A helix-borne methionine near a cluster of aspartates marked the nanobody's site on the PB1 domain of the pea (Pisum sativum) auxin-induced protein IAA4.

Target sequence: GIFVKVSMDGAPYLRKIDLRVYGGYSELLKALETMFKLTIGEYSEREGYKGSEYAPTYEDKDGDWMLVGDVPWDMFVTSCKRLRIMKG

Starting nanobody: EVQLVESGGGLVQPGGSLTLSCAASGFTISDYIMAWYRQAPGKKRELVAGVTRRGKAKYMDSVKGRFTISRDNAKNSVYLQMNSLRAEDTAVYYCAASLPGSPGYAYWGQGTLVTVSS

In silico complex, binder last:
């Protein structure tokens, strides 16, 4: 499976999700909003998640921290090591 | 009319090099994540490399260190420099474009054949 740990800044708990259950970024972002009871909004290439209280980020296999949405979905699914929902 | 047109494929000896080009028309690649995929006979199409709008390149393990993806937004083109080619790199190579945050690819090219053989 493609299970990853998800953290949110300020939350005392982690969640574990299976990336294979989502058809794309929209479904993933909706799931994260429900799971952590927050609003993330939409990714913008120019501004990322500017204007959102939280920004979903991830660490990839190369150790780079990326914004969720920075790469094609199938590259994201195969390269994501962990997700971090960052404040601000 | 929107098109992605790949070129530069051909027959090459093992250890050789090729540069693939992908020219876009009908849209501006600057708004898109660009990627190369390949499909060998009898196999599923697989991701090779991708490059973000800002130029960050990512590679599958099988090609890392041998292939380099790059984009030239001014020429509306994407390139794949392939070095140290091996027989297992033989495939039809496809260029694809995806909007950031999209689950799929808006546009695909028709492909260019790369054959690595003695």
């Amino acid at each position: 499976g493609i299970f990853v740990k998800v953290s949110m800044d300020g939350a005392p708990y982690l969640r574990k999700i299976d990336l294979r259950v989502y058809g794309g970024y929209s479904e993933l972002l909706k799931a994260l909003e429900t799971m952590f009871k927050l609003t993330i909004g939409e990714y913008s290439e120019r501004e990322g998640y500017k204007g959102s209280e939280y920004a979903p980020t991830y660490e990839d296999k190369d150790g780079d921290w990326m914004l969720v949405g920075d790469v094609p979905w199938d590259m994201f699914v195969t390269s994501c090591k962990r997700l971090r929902i960052m404040k601000g | 009319e929107v098109q992605l047109v790949e070129s530069g494929g051909g027959l090459v000896q093992p250890g050789g090099s090729l540069t693939l080009s992908c020219a876009a028309s009908g849209f501006t690649i600057s708004d898109y994540i660009m990627a190369w995929y390949r499909q060998a006979p009898g196999k599923k199409r697989e991701l090779v490399a991708g490059v973000t709008r800002r130029g960050k390149a990512k590679y599958m393990d099988s090609v890392k260190g041998r292939f380099t993806i790059s984009r030239d937004n001014a020429k509306n083109s994407v390139y794949l420099q392939m070095n140290s080619l091996r027989a297992e790199d033989t495939a039809v190579y496809y260029c694809a474009a995806s909007l950031p945050g999209s689950p799929g690819y808006a546009y695909w090219g028709q492909g260019t054949l790369v054959t690595v053989s003695s």

All structures and effects on binding were computed rather than measured. Numbering ran sequentially along each chain, not by an antibody scheme.

Initially, the binder's Lys58 formed salt bridges with target Asp60, Asp62 and Asp64, its Leu47 lay against target Met75, and its CDR3 met the target's loops.

## Design 1: Pro100Val

Variant Pro100Val, scored against the target, gave essentially no predicted change in affinity and was set aside. In CDR3, valine kept proline's contacts with target Tyr43 and Glu45 and added Ser44. Binder Asp31 gained a salt bridge to target Arg46, possibly offset by a lost backbone hydrogen bond to target Gly69.

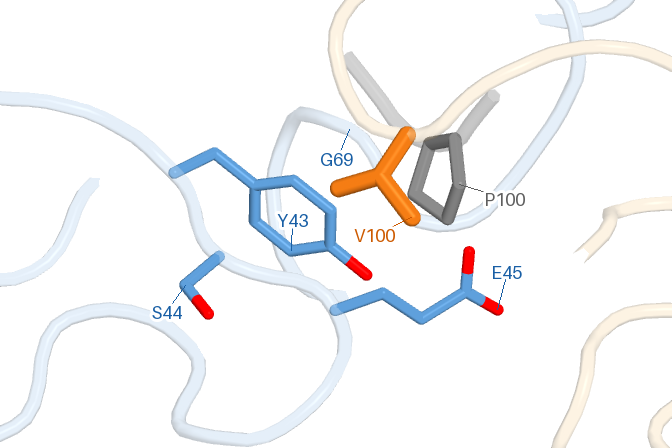
Pro100Val, with the old side chain gray, the new one orange, and target Tyr43, Ser44, Glu45 and Gly69 blue. Here and below, any dashes link polar atoms that lie close in one sampled model; some don't hold up in repeat predictions, and the text doesn't count them.

## Design 2: Gly101Tyr

Compared with the starting nanobody, the binder carrying Gly101Tyr showed a predicted gain in affinity and became the working design. This CDR3 position kept its backbone hydrogen bond to target Gly69, while the new ring packed against target Tyr25, Leu29 and Tyr43. It probably buried hydrophobic surface that glycine had left uncovered.

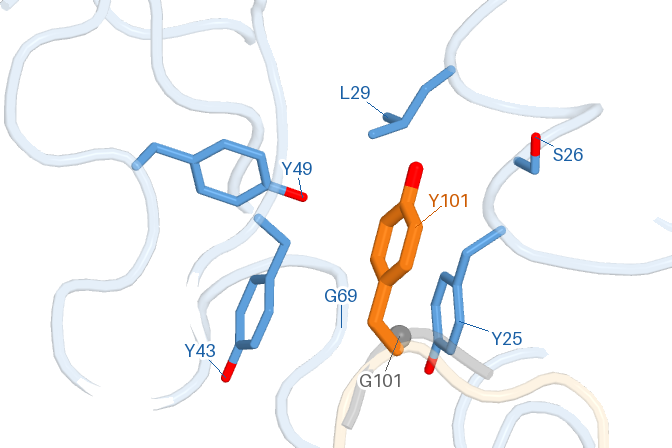
Gly101Tyr with target Tyr25, Leu29, Tyr43 and Gly69.

## Design 3: Lys58Arg

For the Lys58Arg variant, the predicted strength of binding shrank sharply, so lysine stayed. The CDR2 lysine had bridged the target's aspartate cluster and touched its Met66 and Met75. Arginine's broader tip may have fitted less well despite its equal charge, but the complex could not be modelled reliably.

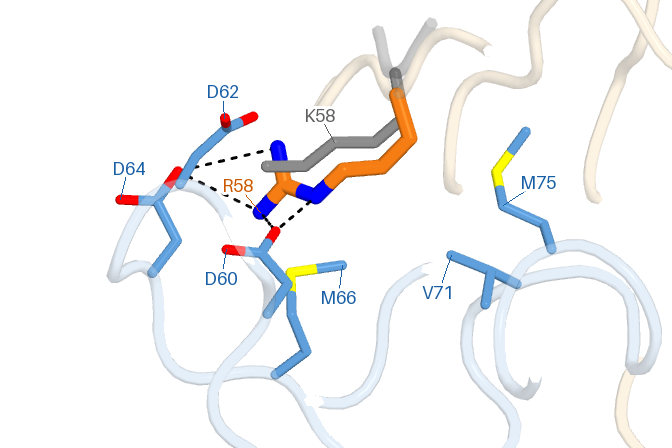
Lys58Arg with target Asp60, Asp62, Asp64 and Met75.

## Design 4: Arg53Lys

Variant Arg53Lys left computed affinity about the same and was not retained. In CDR2, lysine preserved the hydrogen bond to the backbone of target Glu45 but lost arginine's packing there and its bond to target Tyr43. Those contacts apparently contributed little.

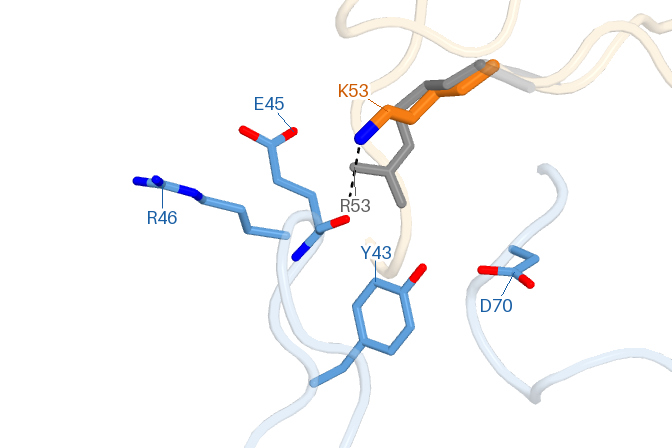
Arg53Lys with target Tyr43, Glu45, Arg46 and Asp70.

## Design 5: Pro100Thr

Relative to the working design, the binder carrying Pro100Thr lost predicted affinity and was dropped. Proline had rested against target Tyr43 and Glu45. The threonine variant had no dependable placement on the target, so contacts could not explain the loss.

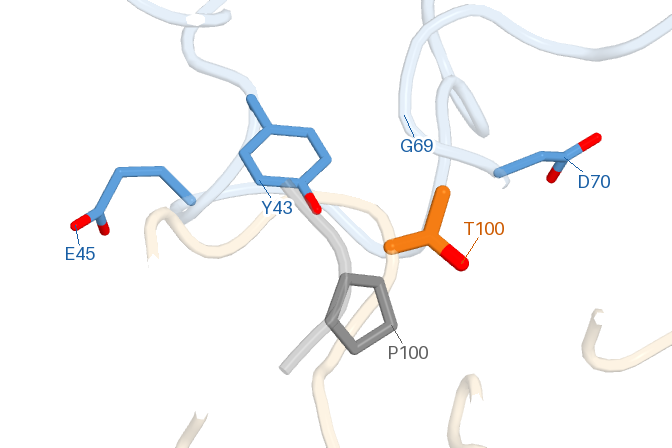
Pro100Thr with target Tyr43, Glu45, Gly69 and Asp70.

## Design 6: Ile33Arg

For the Ile33Arg variant, modelled binding weakened greatly, and isoleucine stayed. This CDR1 residue had packed against target Asp70, Val71 and Pro72, whereas the mutant's position was uncertain. A long, charged side chain probably suited the nonpolar valine and proline poorly, despite the adjacent aspartate.

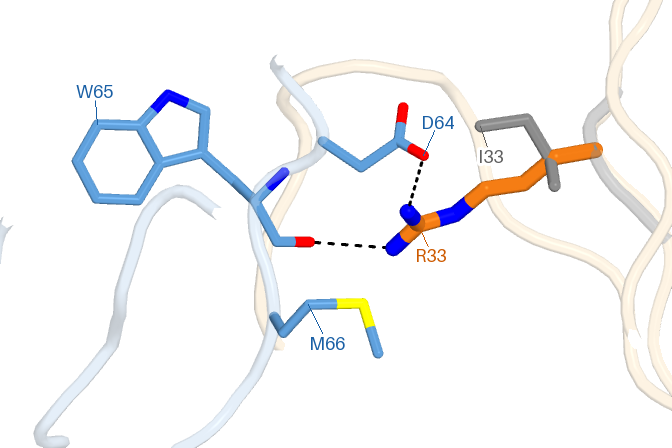
Ile33Arg with target Asp64, Trp65 and Met66, the old binder superimposed on the new pose.

## Design 7: Gly50Trp/Arg53Lys

Variant Gly50Trp/Arg53Lys gave a predicted loss in affinity, and neither mutation was kept. In CDR2, glycine had only grazed target Met75; tryptophan reached both it and Ser79, and the binder shifted. Lys53 formed a salt bridge with target Glu45, but binder Lys56 and Lys58 lost methionine contacts. Crowding by tryptophan was plausible, since Arg53Lys alone had been neutral.

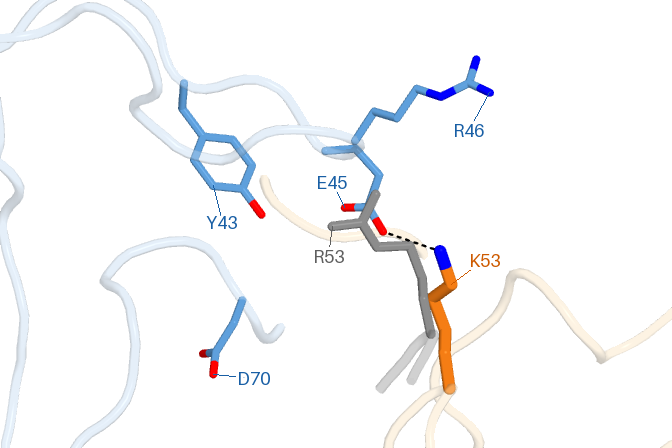
Arg53Lys in the double mutant, with target Tyr43, Glu45 and Asp70.

## Design 8: Tyr105Met

Against the working design, the binder carrying Tyr105Met showed higher predicted affinity and was carried forward. Both CDR3 side chains packed against target Pro72, and binder Lys58 gained packing with target Asp64. Flexible methionine may have fitted more easily, though the contacts explained little.

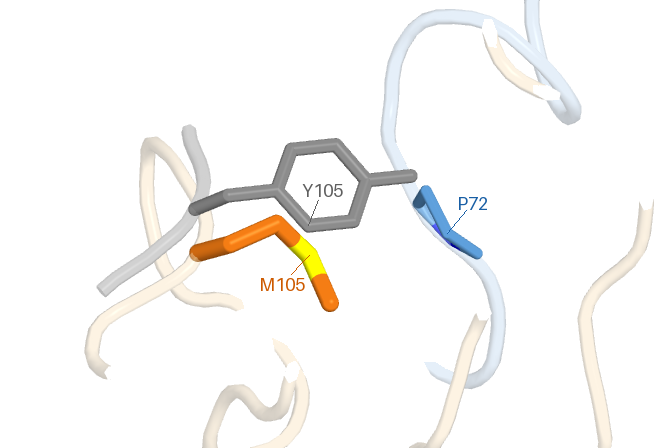
Tyr105Met with target Pro72.

## Design 9: Arg53Lys

For Arg53Lys in the Met105 background, the predicted strength of binding persisted, and arginine stayed. Lysine gave up hydrogen bonds to target Tyr43 and Glu45 and packed against the latter. New salt bridges, from binder Asp31 to target Arg46 and binder Arg54 to target Glu45, may have compensated.

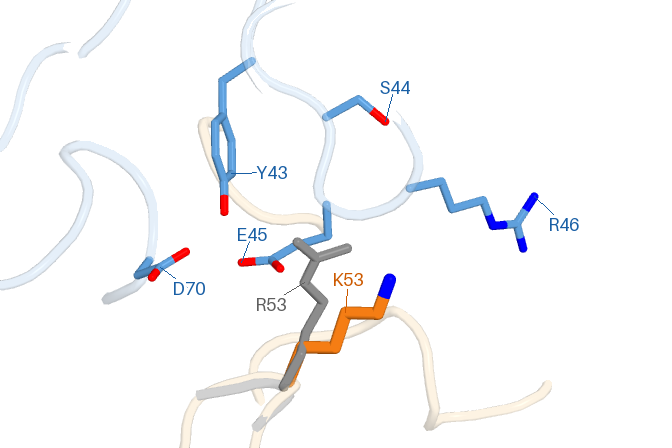
Arg53Lys with target Tyr43, Ser44, Glu45 and Arg46.

## Design 10: Lys58Arg

Variant Lys58Arg, scored in the Met105 background, lost predicted affinity and was discarded. Arginine still bridged the target's aspartate cluster but left its Met66, and binder Ile33 and Thr52 lost packing around target Asp70. Accommodating the larger group seemed to disturb neighbouring contacts.

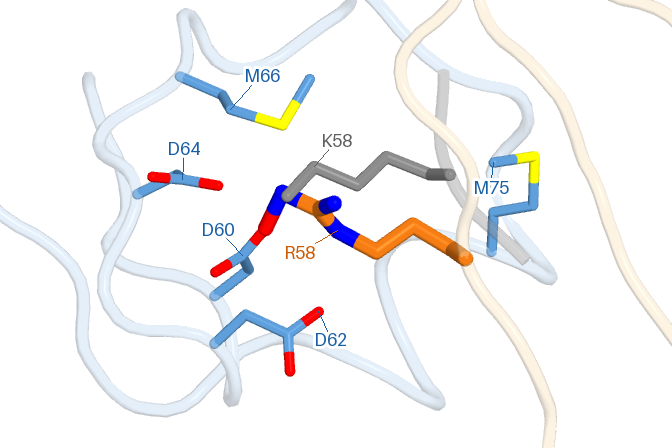
Lys58Arg with target Asp60, Asp62, Asp64 and Met66.

## Design 11: Arg53Lys/Pro100His

Compared with the working design, the binder carrying Arg53Lys/Pro100His showed lower computed affinity and was not adopted. Lys53 retained arginine's hydrogen bonds, and histidine extended beyond target Tyr43 to Glu45, Gly69, Asp70 and Val71. However, binder Tyr101 lost its packing with target Tyr25 and Leu29, which may have outweighed the additions.

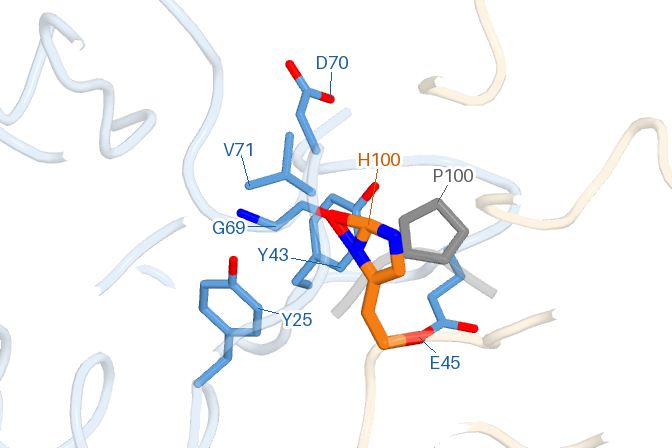
Pro100His in the double mutant, with target Tyr25, Tyr43, Glu45 and Gly69.

## Design 12: Gly50Tyr

For the Gly50Tyr variant, predicted binding weakened, so glycine stayed. Tyrosine made fuller contact with target Met75, but the binder shifted, and its Ile33 left target Asp70 and Val71. As with tryptophan, a large ring here appeared to displace the interface.

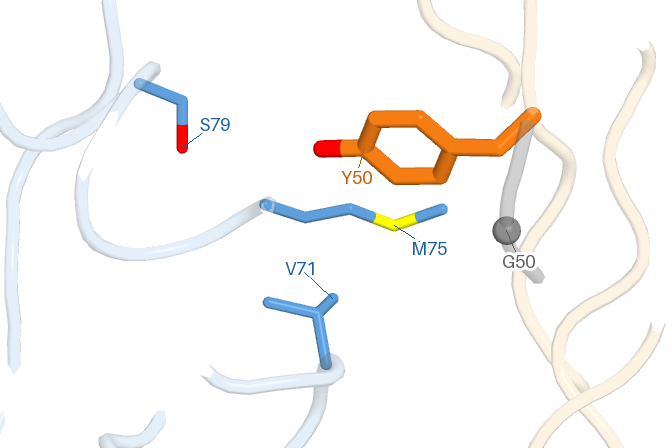
Gly50Tyr with target Val71, Met75 and Ser79.

## Design 13: Tyr101Trp

Variant Tyr101Trp produced no clear change in modelled affinity, and tyrosine stayed. Tryptophan preserved the existing contacts and added packing with target Tyr49, Pro56, Val68 and Gly69, plus a hydrogen bond to Tyr49. Tyrosine had perhaps already captured most of the benefit of this patch.

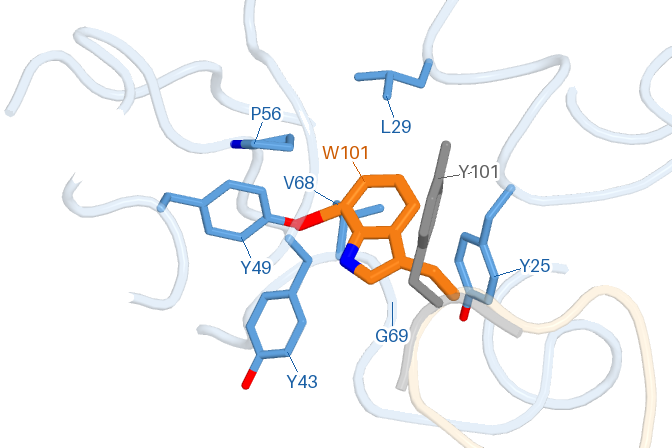
Tyr101Trp with target Tyr25, Leu29, Tyr43, Tyr49 and Val68.

## Design 14: Ile33Phe

Relative to the working design, the binder carrying Ile33Phe gained predicted affinity and replaced it. Phenylalanine kept target Val71 and Pro72 and exchanged Asp70 for Met75, probably a better partner for a nonpolar side chain. Binder Ser102 also gained a backbone hydrogen bond with target Trp73, while binder Lys56 lost a salt bridge to target Asp64.

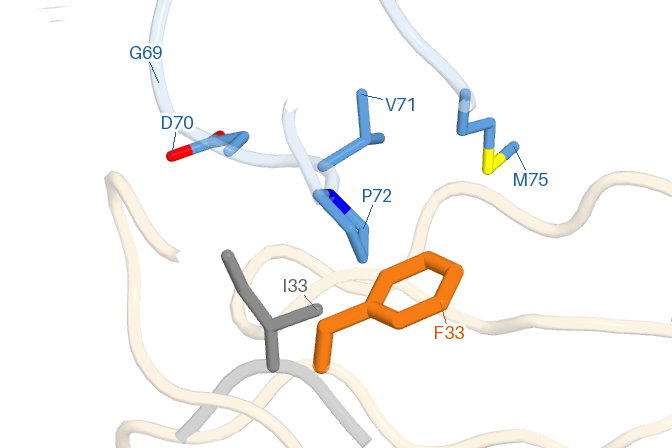
Ile33Phe with target Asp70, Val71, Pro72 and Met75.

## Design 15: Lys56Tyr

For the Lys56Tyr variant, the expected strength of binding held about steady, and lysine stayed. Both CDR2 side chains touched target Met66. Tyrosine added packing with target Asp64 as binder Lys58 lost its own, and the bond to target Trp73 disappeared, suggesting an even trade.

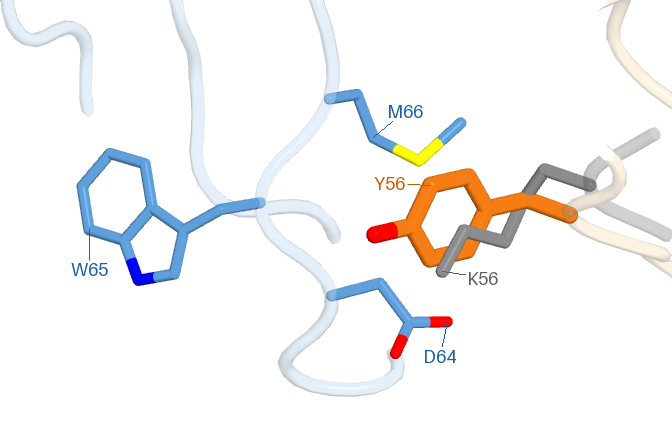
Lys56Tyr with target Asp64, Trp65 and Met66.

## Design 16: Arg53Lys/Pro100Thr

Variant Arg53Lys/Pro100Thr gave a predicted gain in affinity, and both mutations were kept. Lys53 formed a salt bridge with target Glu45, replacing arginine's with Asp70. Thr100 traded proline's contact with target Tyr43 for packing along Asp70, Val71 and Pro72 and hydrogen bonds to Glu45 and Gly69. The backbone bond of binder Tyr101 moved from target Gly69 to Glu45.

Neither mutation had helped alone in earlier backgrounds, so the gain may have depended on their pairing, on the binder's Phe33 and Met105, or on both.

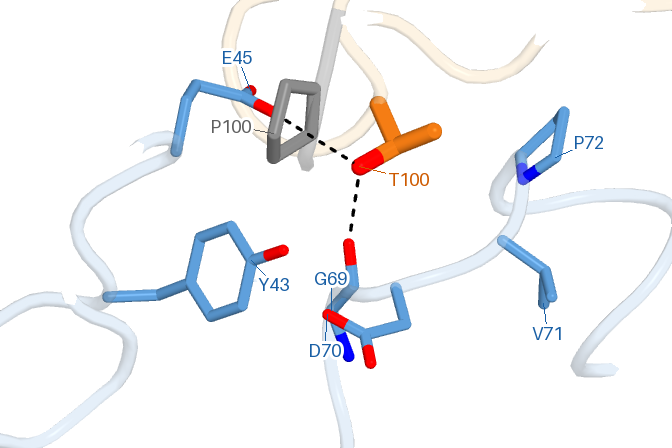
Pro100Thr in the double mutant, with target Glu45, Gly69, Asp70, Val71 and Pro72.

## Final design

Design 16 was the best overall, with far stronger predicted binding than the start and a confidently modelled interface. It carried Ile33Phe/Arg53Lys/Pro100Thr/Gly101Tyr/Tyr105Met.

Final sequence: EVQLVESGGGLVQPGGSLTLSCAASGFTISDYFMAWYRQAPGKKRELVAGVTKRGKAKYMDSVKGRFTISRDNAKNSVYLQMNSLRAEDTAVYYCAASLTYSPGMAYWGQGTLVTVSS

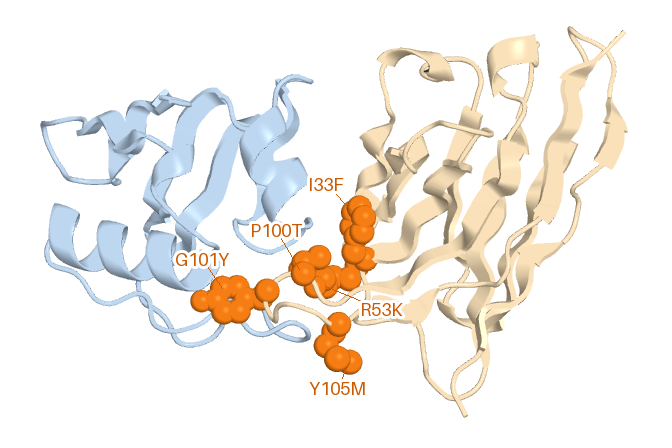
The final complex, with the target pale blue, the binder pale orange and the mutated side chains as orange spheres.

## What the predictions favored

The predictions favored positive charge facing the target's acidic residues: binder Lys58 at target Asp60, Asp62 and Asp64, supported in the final model by Lys64 at Asp62, Arg54 at Asp70 and Lys53 at Glu45. They also favored hydrophobic cover, with tyrosine or tryptophan at binder position 101 against target Tyr25, Leu29 and Tyr43, phenylalanine at 33 against Val71, Pro72 and Met75, and methionine at 105 against Pro72.

Binder position 53 accepted either arginine or lysine, and 56 either lysine or tyrosine. Position 100 depended on context, with threonine favored only in the design that also had Lys53, Phe33 and Met105. The changes to avoid were arginine at 33 or 58, large rings at 50 and, more tentatively, any that drew the ring at 101 off its hydrophobic patch.